# Designing a minibinder against a VRR-NUC domain-containing protein

The target is a VRR-NUC domain-containing protein from unclassified Caudoviricetes.

Target sequence: MNLELFREKLGYKVKRIKKWLLAEKIEVSTDKDFRYLIYKPRPASEDARKEEIHQKECMSWLREKYPEFTGMAFHVANEVGTKATVGLIEKREAMGVLNGVSDIIVLRAGKNHSVGIFELKRANGGTLSRAQKGFLYNMSHCGHFVAVCYGSAAFKQAFKDYVEGTY

Starting binder sequence: QEAGPLTEEEMEENYALLAAFAQMVARAEAEAETSPAARAEWEEMVRERDEYQRLIEEGARENERVRRRQRRQ

Here is the predicted structure of the unmutated complex.
Amino acid sequence: MNLELFREKLGYKVKRIKKWLLAEKIEVSTDKDFRYLIYKPRPASEDARKEEIHQKECMSWLREKYPEFTGMAFHVANEVGTKATVGLIEKREAMGVLNGVSDIIVLRAGKNHSVGIFELKRANGGTLSRAQKGFLYNMSHCGHFVAVCYGSAAFKQAFKDYVEGTY
Amino acid sequence: QEAGPLTEEEMEENYALLAAFAQMVARAEAEAETSPAARAEWEEMVRERDEYQRLIEEGARENERVRRRQRRQ
């Protein structure tokens, strides 16, 4: 094989390796204090789209790929907006609206758990509020599947793990 | 497949190609003193060999990192 042919073949192999290195992977870890699972993209995501966009993608994907979960998996809309009054906040609490409830609740059993609890964040990062951590802790203590998912791809992996009994 | 882990066959092919290219680099080194063009070619081939080796090793480490996650499951 002459040098020119080697360089062409080498170029093809290099391109294939680089494609694998750049491919998105979802890394899974466990929060050391509260023991819920954390699903993050690696390499670090540059996707800065709002959490709402990922929420819509999660629910669309779930309905398409797992139609048997329709009616048993739902979003909890817990936001009151930046202009909420004290009166509105007090009314919501009196009606039993719980602060910190995770974004996606699944009440159809997976292989190893009866309930799946999924907190959604932007793919490129986000922080958990104290109320969110409290809810995740309580759900973990009950023995539910509990995952924080950075982006829709992370949710998709977490939901598959819930269904298949990976954890 | 194209975006998934490097297969065992792909890794074997990578190391075989690296070894064959390394022999070409050694032959080019022997010719490097015959002209500035031969030296420049040898130096470029050395860079190409080293970069390819580095990428093969990175790809293998990435395979292992993903395999460790699956093994913990």

All structures and outcomes here are computed predictions, untested by experiment.

## Design 1: Ala20Trp

The verdict on Ala20Trp is unchanged predicted binding, so the starting sequence remains the working design. In the binder's first helix, Ala20 rests against target Phe6. Tryptophan also reaches target Met1, but binder Met24 and Glu41 lose contacts, which may cancel the gain.

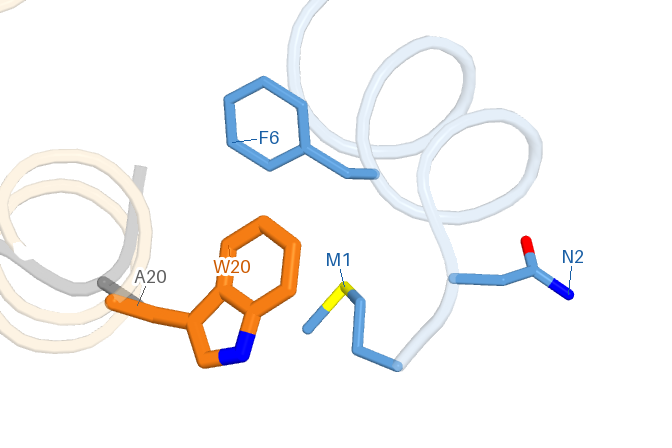
Ala20Trp, with the old side chain gray, the new one orange, and target Met1, Asn2 and Phe6 blue. Each close-up shows one of several predicted models, with close polar atoms joined by dashes; the text goes by what most predictions agree on, which may be fewer bonds.

## Design 2: Glu62Asp

With Glu62Asp, binding is likely looser than in the working design. Glu62, in the second helix, lies against target Trp20, Leu21 and Lys25 and forms salt bridges with target Lys25 and Arg42. Aspartate keeps the charge but loses Leu21 and Arg42, apparently for lack of reach.

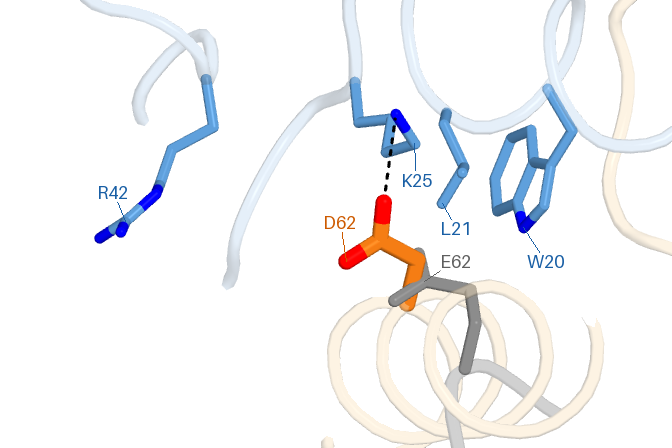
Glu62Asp beside target Trp20, Leu21, Lys25 and Arg42.

## Design 3: Glu48Arg

Computed against the working design, Glu48Arg leaves binding flat. This second-helix replacement turns a salt bridge with target Arg7 into a meeting of like charges, and binder Glu41 loses its own bridge to that arginine. Pairing with Arg7 may therefore contribute little.

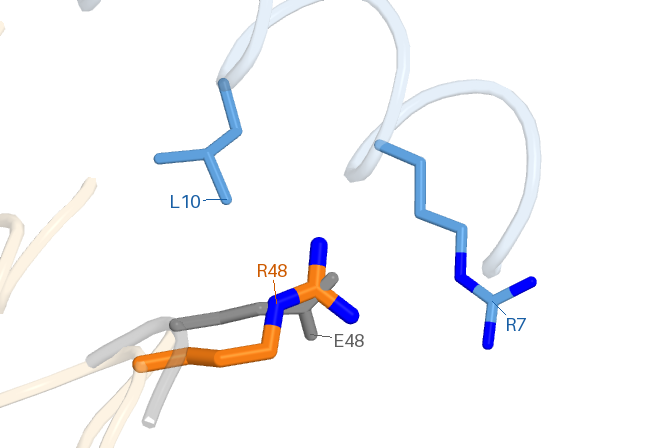
Glu48Arg near target Arg7 and Leu10.

## Design 4: Pro5Trp

The Pro5Trp variant is predicted to engage the target far less strongly than the working design. In the binder's opening loop, Pro5 touches target Trp20 and hydrogen-bonds through its backbone to target Arg16. Tryptophan finds no lasting partner, and binder Gly4 and Gly59 lose backbone hydrogen bonds, suggesting that the loop is displaced.

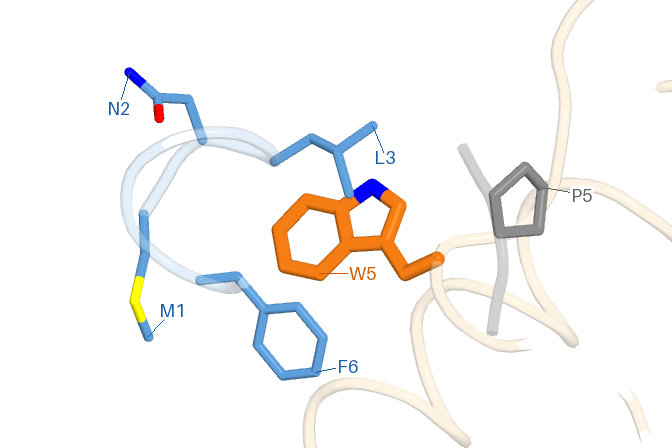
Pro5Trp near target Met1, Asn2, Leu3 and Phe6, with the old binder overlaid on the new pose.

## Design 5: Glu10Gln

Glu10Gln probably makes no difference to modelled binding. The first helix's salt bridge to target Arg16 becomes a hydrogen bond, so a neutral polar partner seems sufficient.

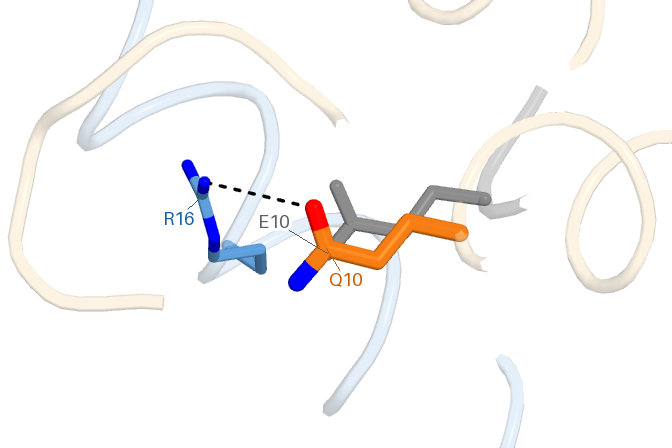
Glu10Gln beside target Arg16.

## Design 6: Gln73Met

The Gln73Met variant is expected to bind about as tightly as the working design. The binder's last residue gives up its contact with target Tyr167, while binder Arg69 trades contact with target Val28 for a salt bridge to target Glu27. These shifts may be minor or may offset one another.

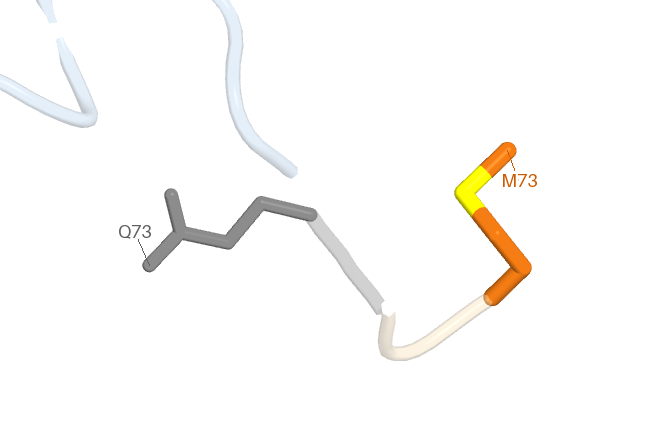
Gln73Met, with the old binder overlaid on the new pose and no target residue near enough to draw.

## Design 7: Arg69Asn

The verdict on Arg69Asn is improved predicted binding, and it becomes the working design. Late in the second helix, Arg69 touches target Val28, pairs with target Asp161 and hydrogen-bonds to the backbone of target Ile26. Asparagine instead lies against target Glu27 and bonds to the Val28 backbone. A short amide may suit this strand better than a long, flexible side chain.

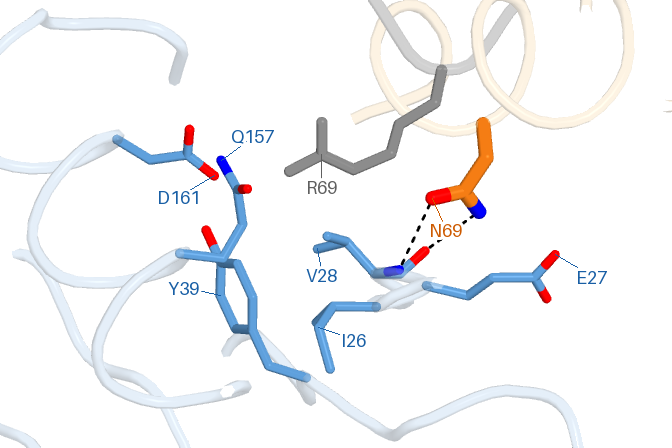
Arg69Asn among target Ile26, Glu27, Val28 and Asp161.

## Design 8: Tyr52Phe

Tyr52Phe gives predicted binding on par with the working design. Either ring, projecting from the second helix, covers target Leu10, Lys13 and Val14, so the hydroxyl appears dispensable.

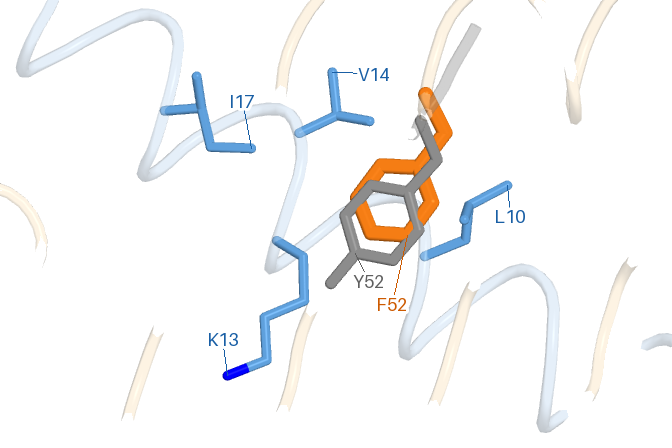
Tyr52Phe against target Leu10, Lys13, Val14 and Ile17.

## Design 9: Arg65Glu

The computed effect of Arg65Glu on binding is negative. In the working design, this second-helix arginine pairs with target Glu27 and leans on target Arg42 despite their shared charge. Glutamate loses both contacts and puts a negative charge near Glu27, where repulsion is plausible.

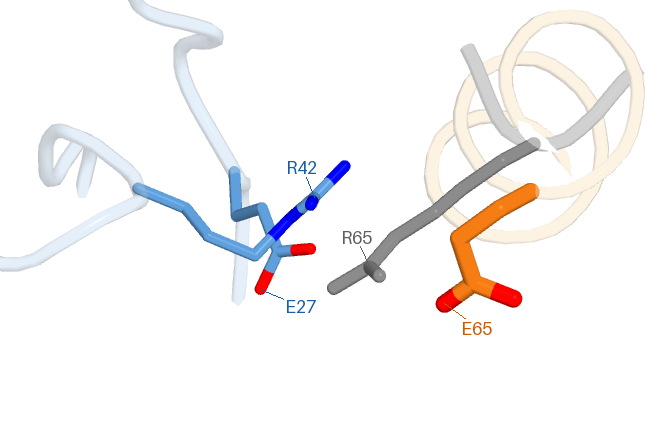
Arg65Glu near target Glu27 and Arg42.

## Design 10: Glu2Leu

The Glu2Leu variant is modelled as engaging the target about as strongly as the working design. Glu2, in the opening loop, only grazes target Arg16 and Lys19. Leucine settles against Arg16 and bonds to it through the backbone, but these contacts bring no evident benefit.

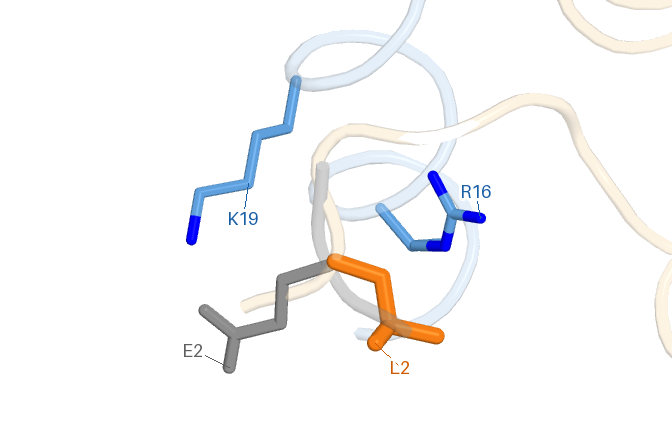
Glu2Leu beside target Arg16 and Lys19.

## Design 11: Gln70Arg

Gln70Arg probably improves binding, according to the prediction, and joins Asn69 in the working design. At the end of the second helix, Gln70 scarcely reaches target Thr166 and Tyr167. Arginine lies along target Gln157, forms a salt bridge with target Asp161 and hydrogen-bonds to Tyr167. It thus restores a positive partner for Asp161, which may explain the gain.

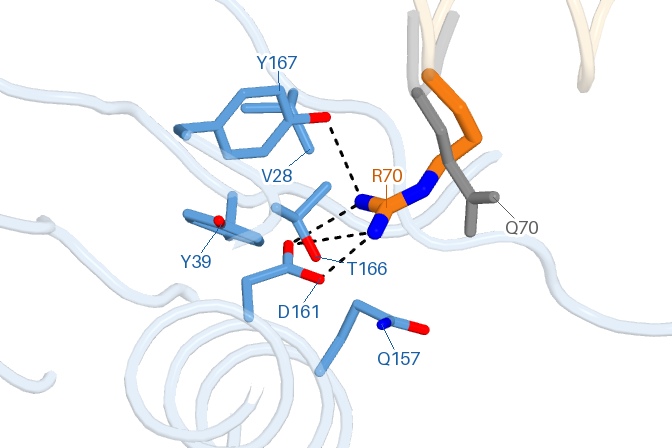
Gln70Arg among target Gln157, Asp161, Thr166 and Tyr167.

## Design 12: Asn69Arg

The Asn69Arg variant is expected to bind far less tightly than the working design. The returning arginine drops the hydrogen bond to the backbone of target Val28 and takes over target Asp161 and Tyr167, while binder Arg70 loses its bonds to both. The adjacent arginines appear to compete for one site.

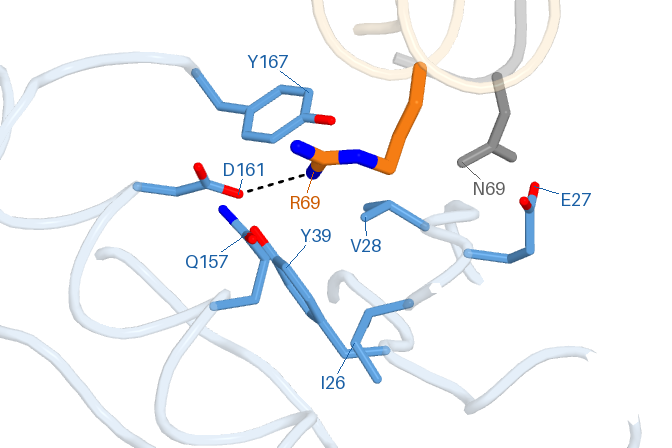
Asn69Arg among target Glu27, Val28, Gln157, Asp161 and Tyr167.

## Design 13: Glu62Gln

For Glu62Gln, the verdict is greatly reduced predicted binding. Glutamine still touches target Trp20 and Lys25, but the salt bridges and the contact with target Leu21 vanish, and binder Arg65 loses its partners. Taken with Glu62Asp, this suggests that the position needs both charge and length.

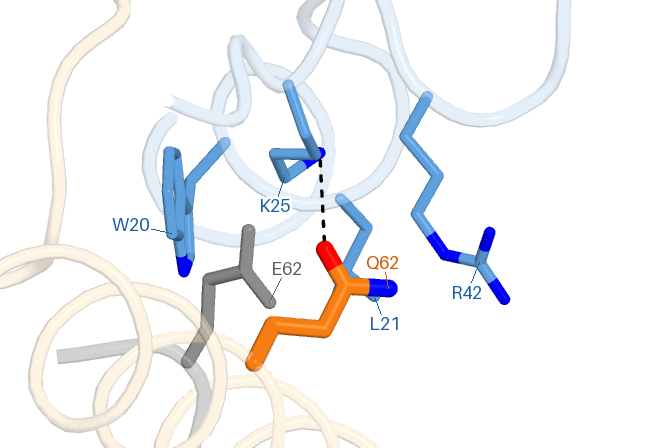
Glu62Gln beside target Trp20, Leu21, Lys25 and Arg42.

## Design 14: Arg65Lys

With Arg65Lys, predicted binding is level with the working design. Lysine stays against target Arg42 but lacks the salt bridge to target Glu27. The penalty for glutamate here therefore more likely reflects repulsion or lost packing than the missing bridge.

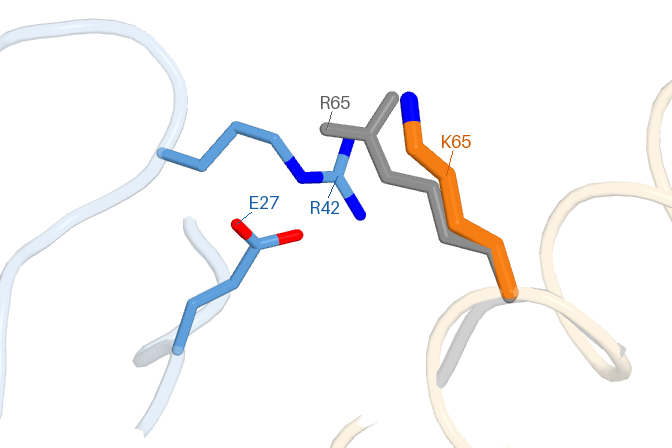
Arg65Lys near target Glu27 and Arg42.

## Design 15: Pro5Leu

Computed against the working design, Pro5Leu is strongly negative for binding. The residue leaves target Arg16 and Trp20 for target Met1, Leu3, Phe6 and Arg7, and binder Gly4 and Gly59 again lose their hydrogen bonds. Both replacements at this position suggest that proline's rigid ring holds the loop in place.

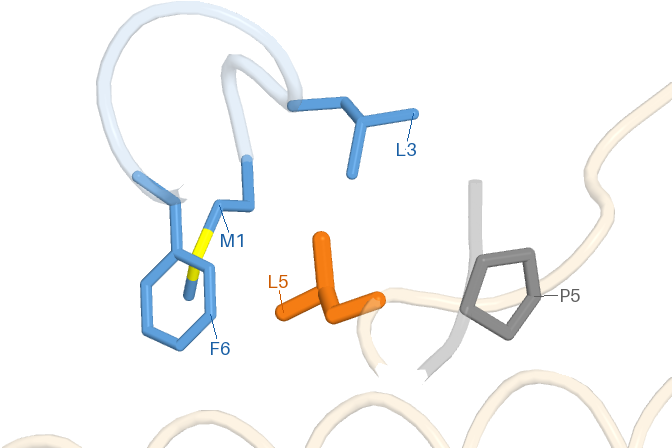
Pro5Leu near target Met1, Leu3 and Phe6, with the old binder overlaid on the new pose.

## Design 16: Glu48Asp

The Glu48Asp variant is predicted to hold the target about as strongly as the working design. Aspartate keeps the salt bridge to target Arg7 without lying against it, and binder Glu44 adds a bridge. As with the charge reversal, position 48 appears tolerant.

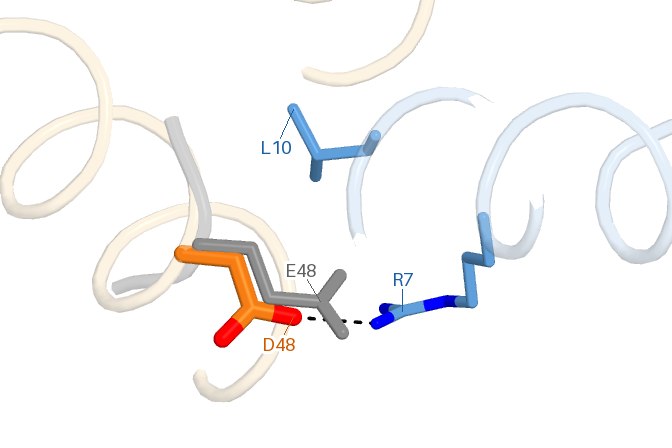
Glu48Asp near target Arg7 and Leu10.

## Design 17: Arg70Val

Arg70Val is predicted to impair binding severely. Short, nonpolar valine keeps none of arginine's contacts with target Gln157, Asp161 and Tyr167. Binder Asn69 and Gln73 also lose contacts, suggesting that Arg70 anchors this whole end.

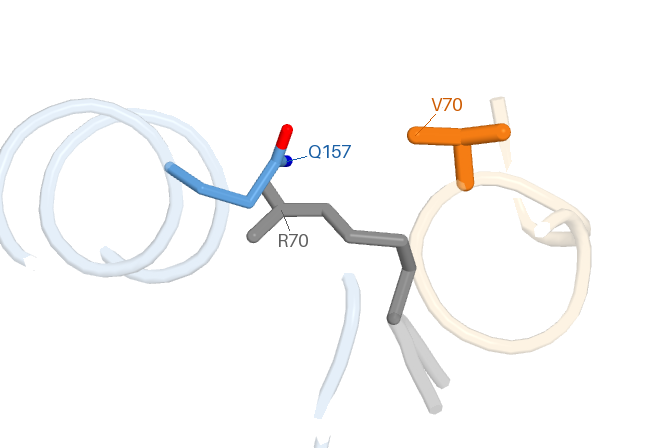
Arg70Val near target Gln157, with the old binder overlaid on the new pose.

## Design 18: Glu44Gln

The Glu44Gln variant is expected to bind about as tightly as the working design. Both side chains merely brush target Arg7 from the second helix, so removing the charge presumably disturbs little.

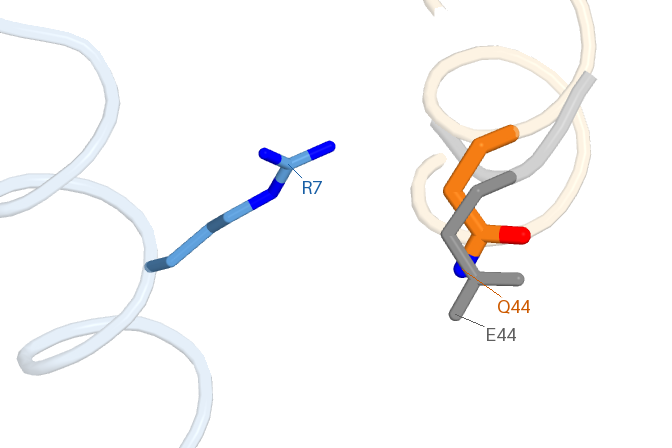
Glu44Gln near target Arg7.

## What the target wants from a binder

The best design carries Arg69Asn and Gln70Arg and is predicted to bind far better than the starting sequence.

Final binder sequence: QEAGPLTEEEMEENYALLAAFAQMVARAEAEAETSPAARAEWEEMVRERDEYQRLIEEGARENERVRRNRRRQ

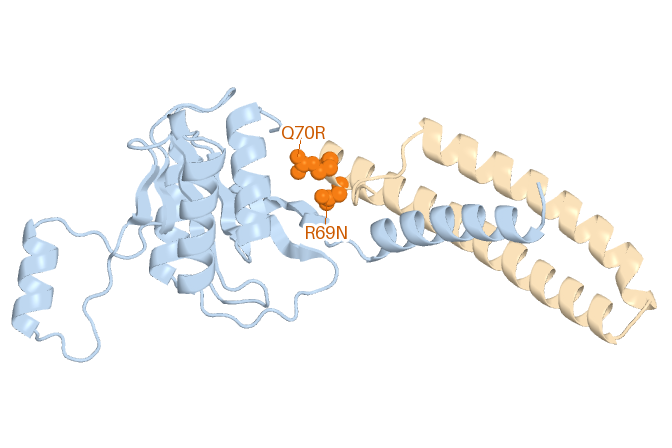
The final complex, with the target pale blue, the binder pale orange and the side chains that differ from the start as orange spheres.

The predictions favor a division of labor at the end of the binder's second helix: a short amide at 69 for the backbone of target Val28, and arginine at 70 for target Asp161 and Tyr167. They also favor glutamate at 62, bridging target Lys25 and Arg42, and proline at 5, beside target Arg16 and Trp20. Binder position 65 accepts arginine or lysine, and position 52 accepts tyrosine or phenylalanine against the target's hydrophobic helical face. The replacements tried at binder positions 2, 10, 20, 44, 48 and 73 matter little.

The predictions disfavor shortening or neutralizing the binder's Glu62, exchanging Pro5 for a larger hydrophobic residue, placing glutamate at 65 or valine at 70, and setting a competing arginine at 69 beside Arg70.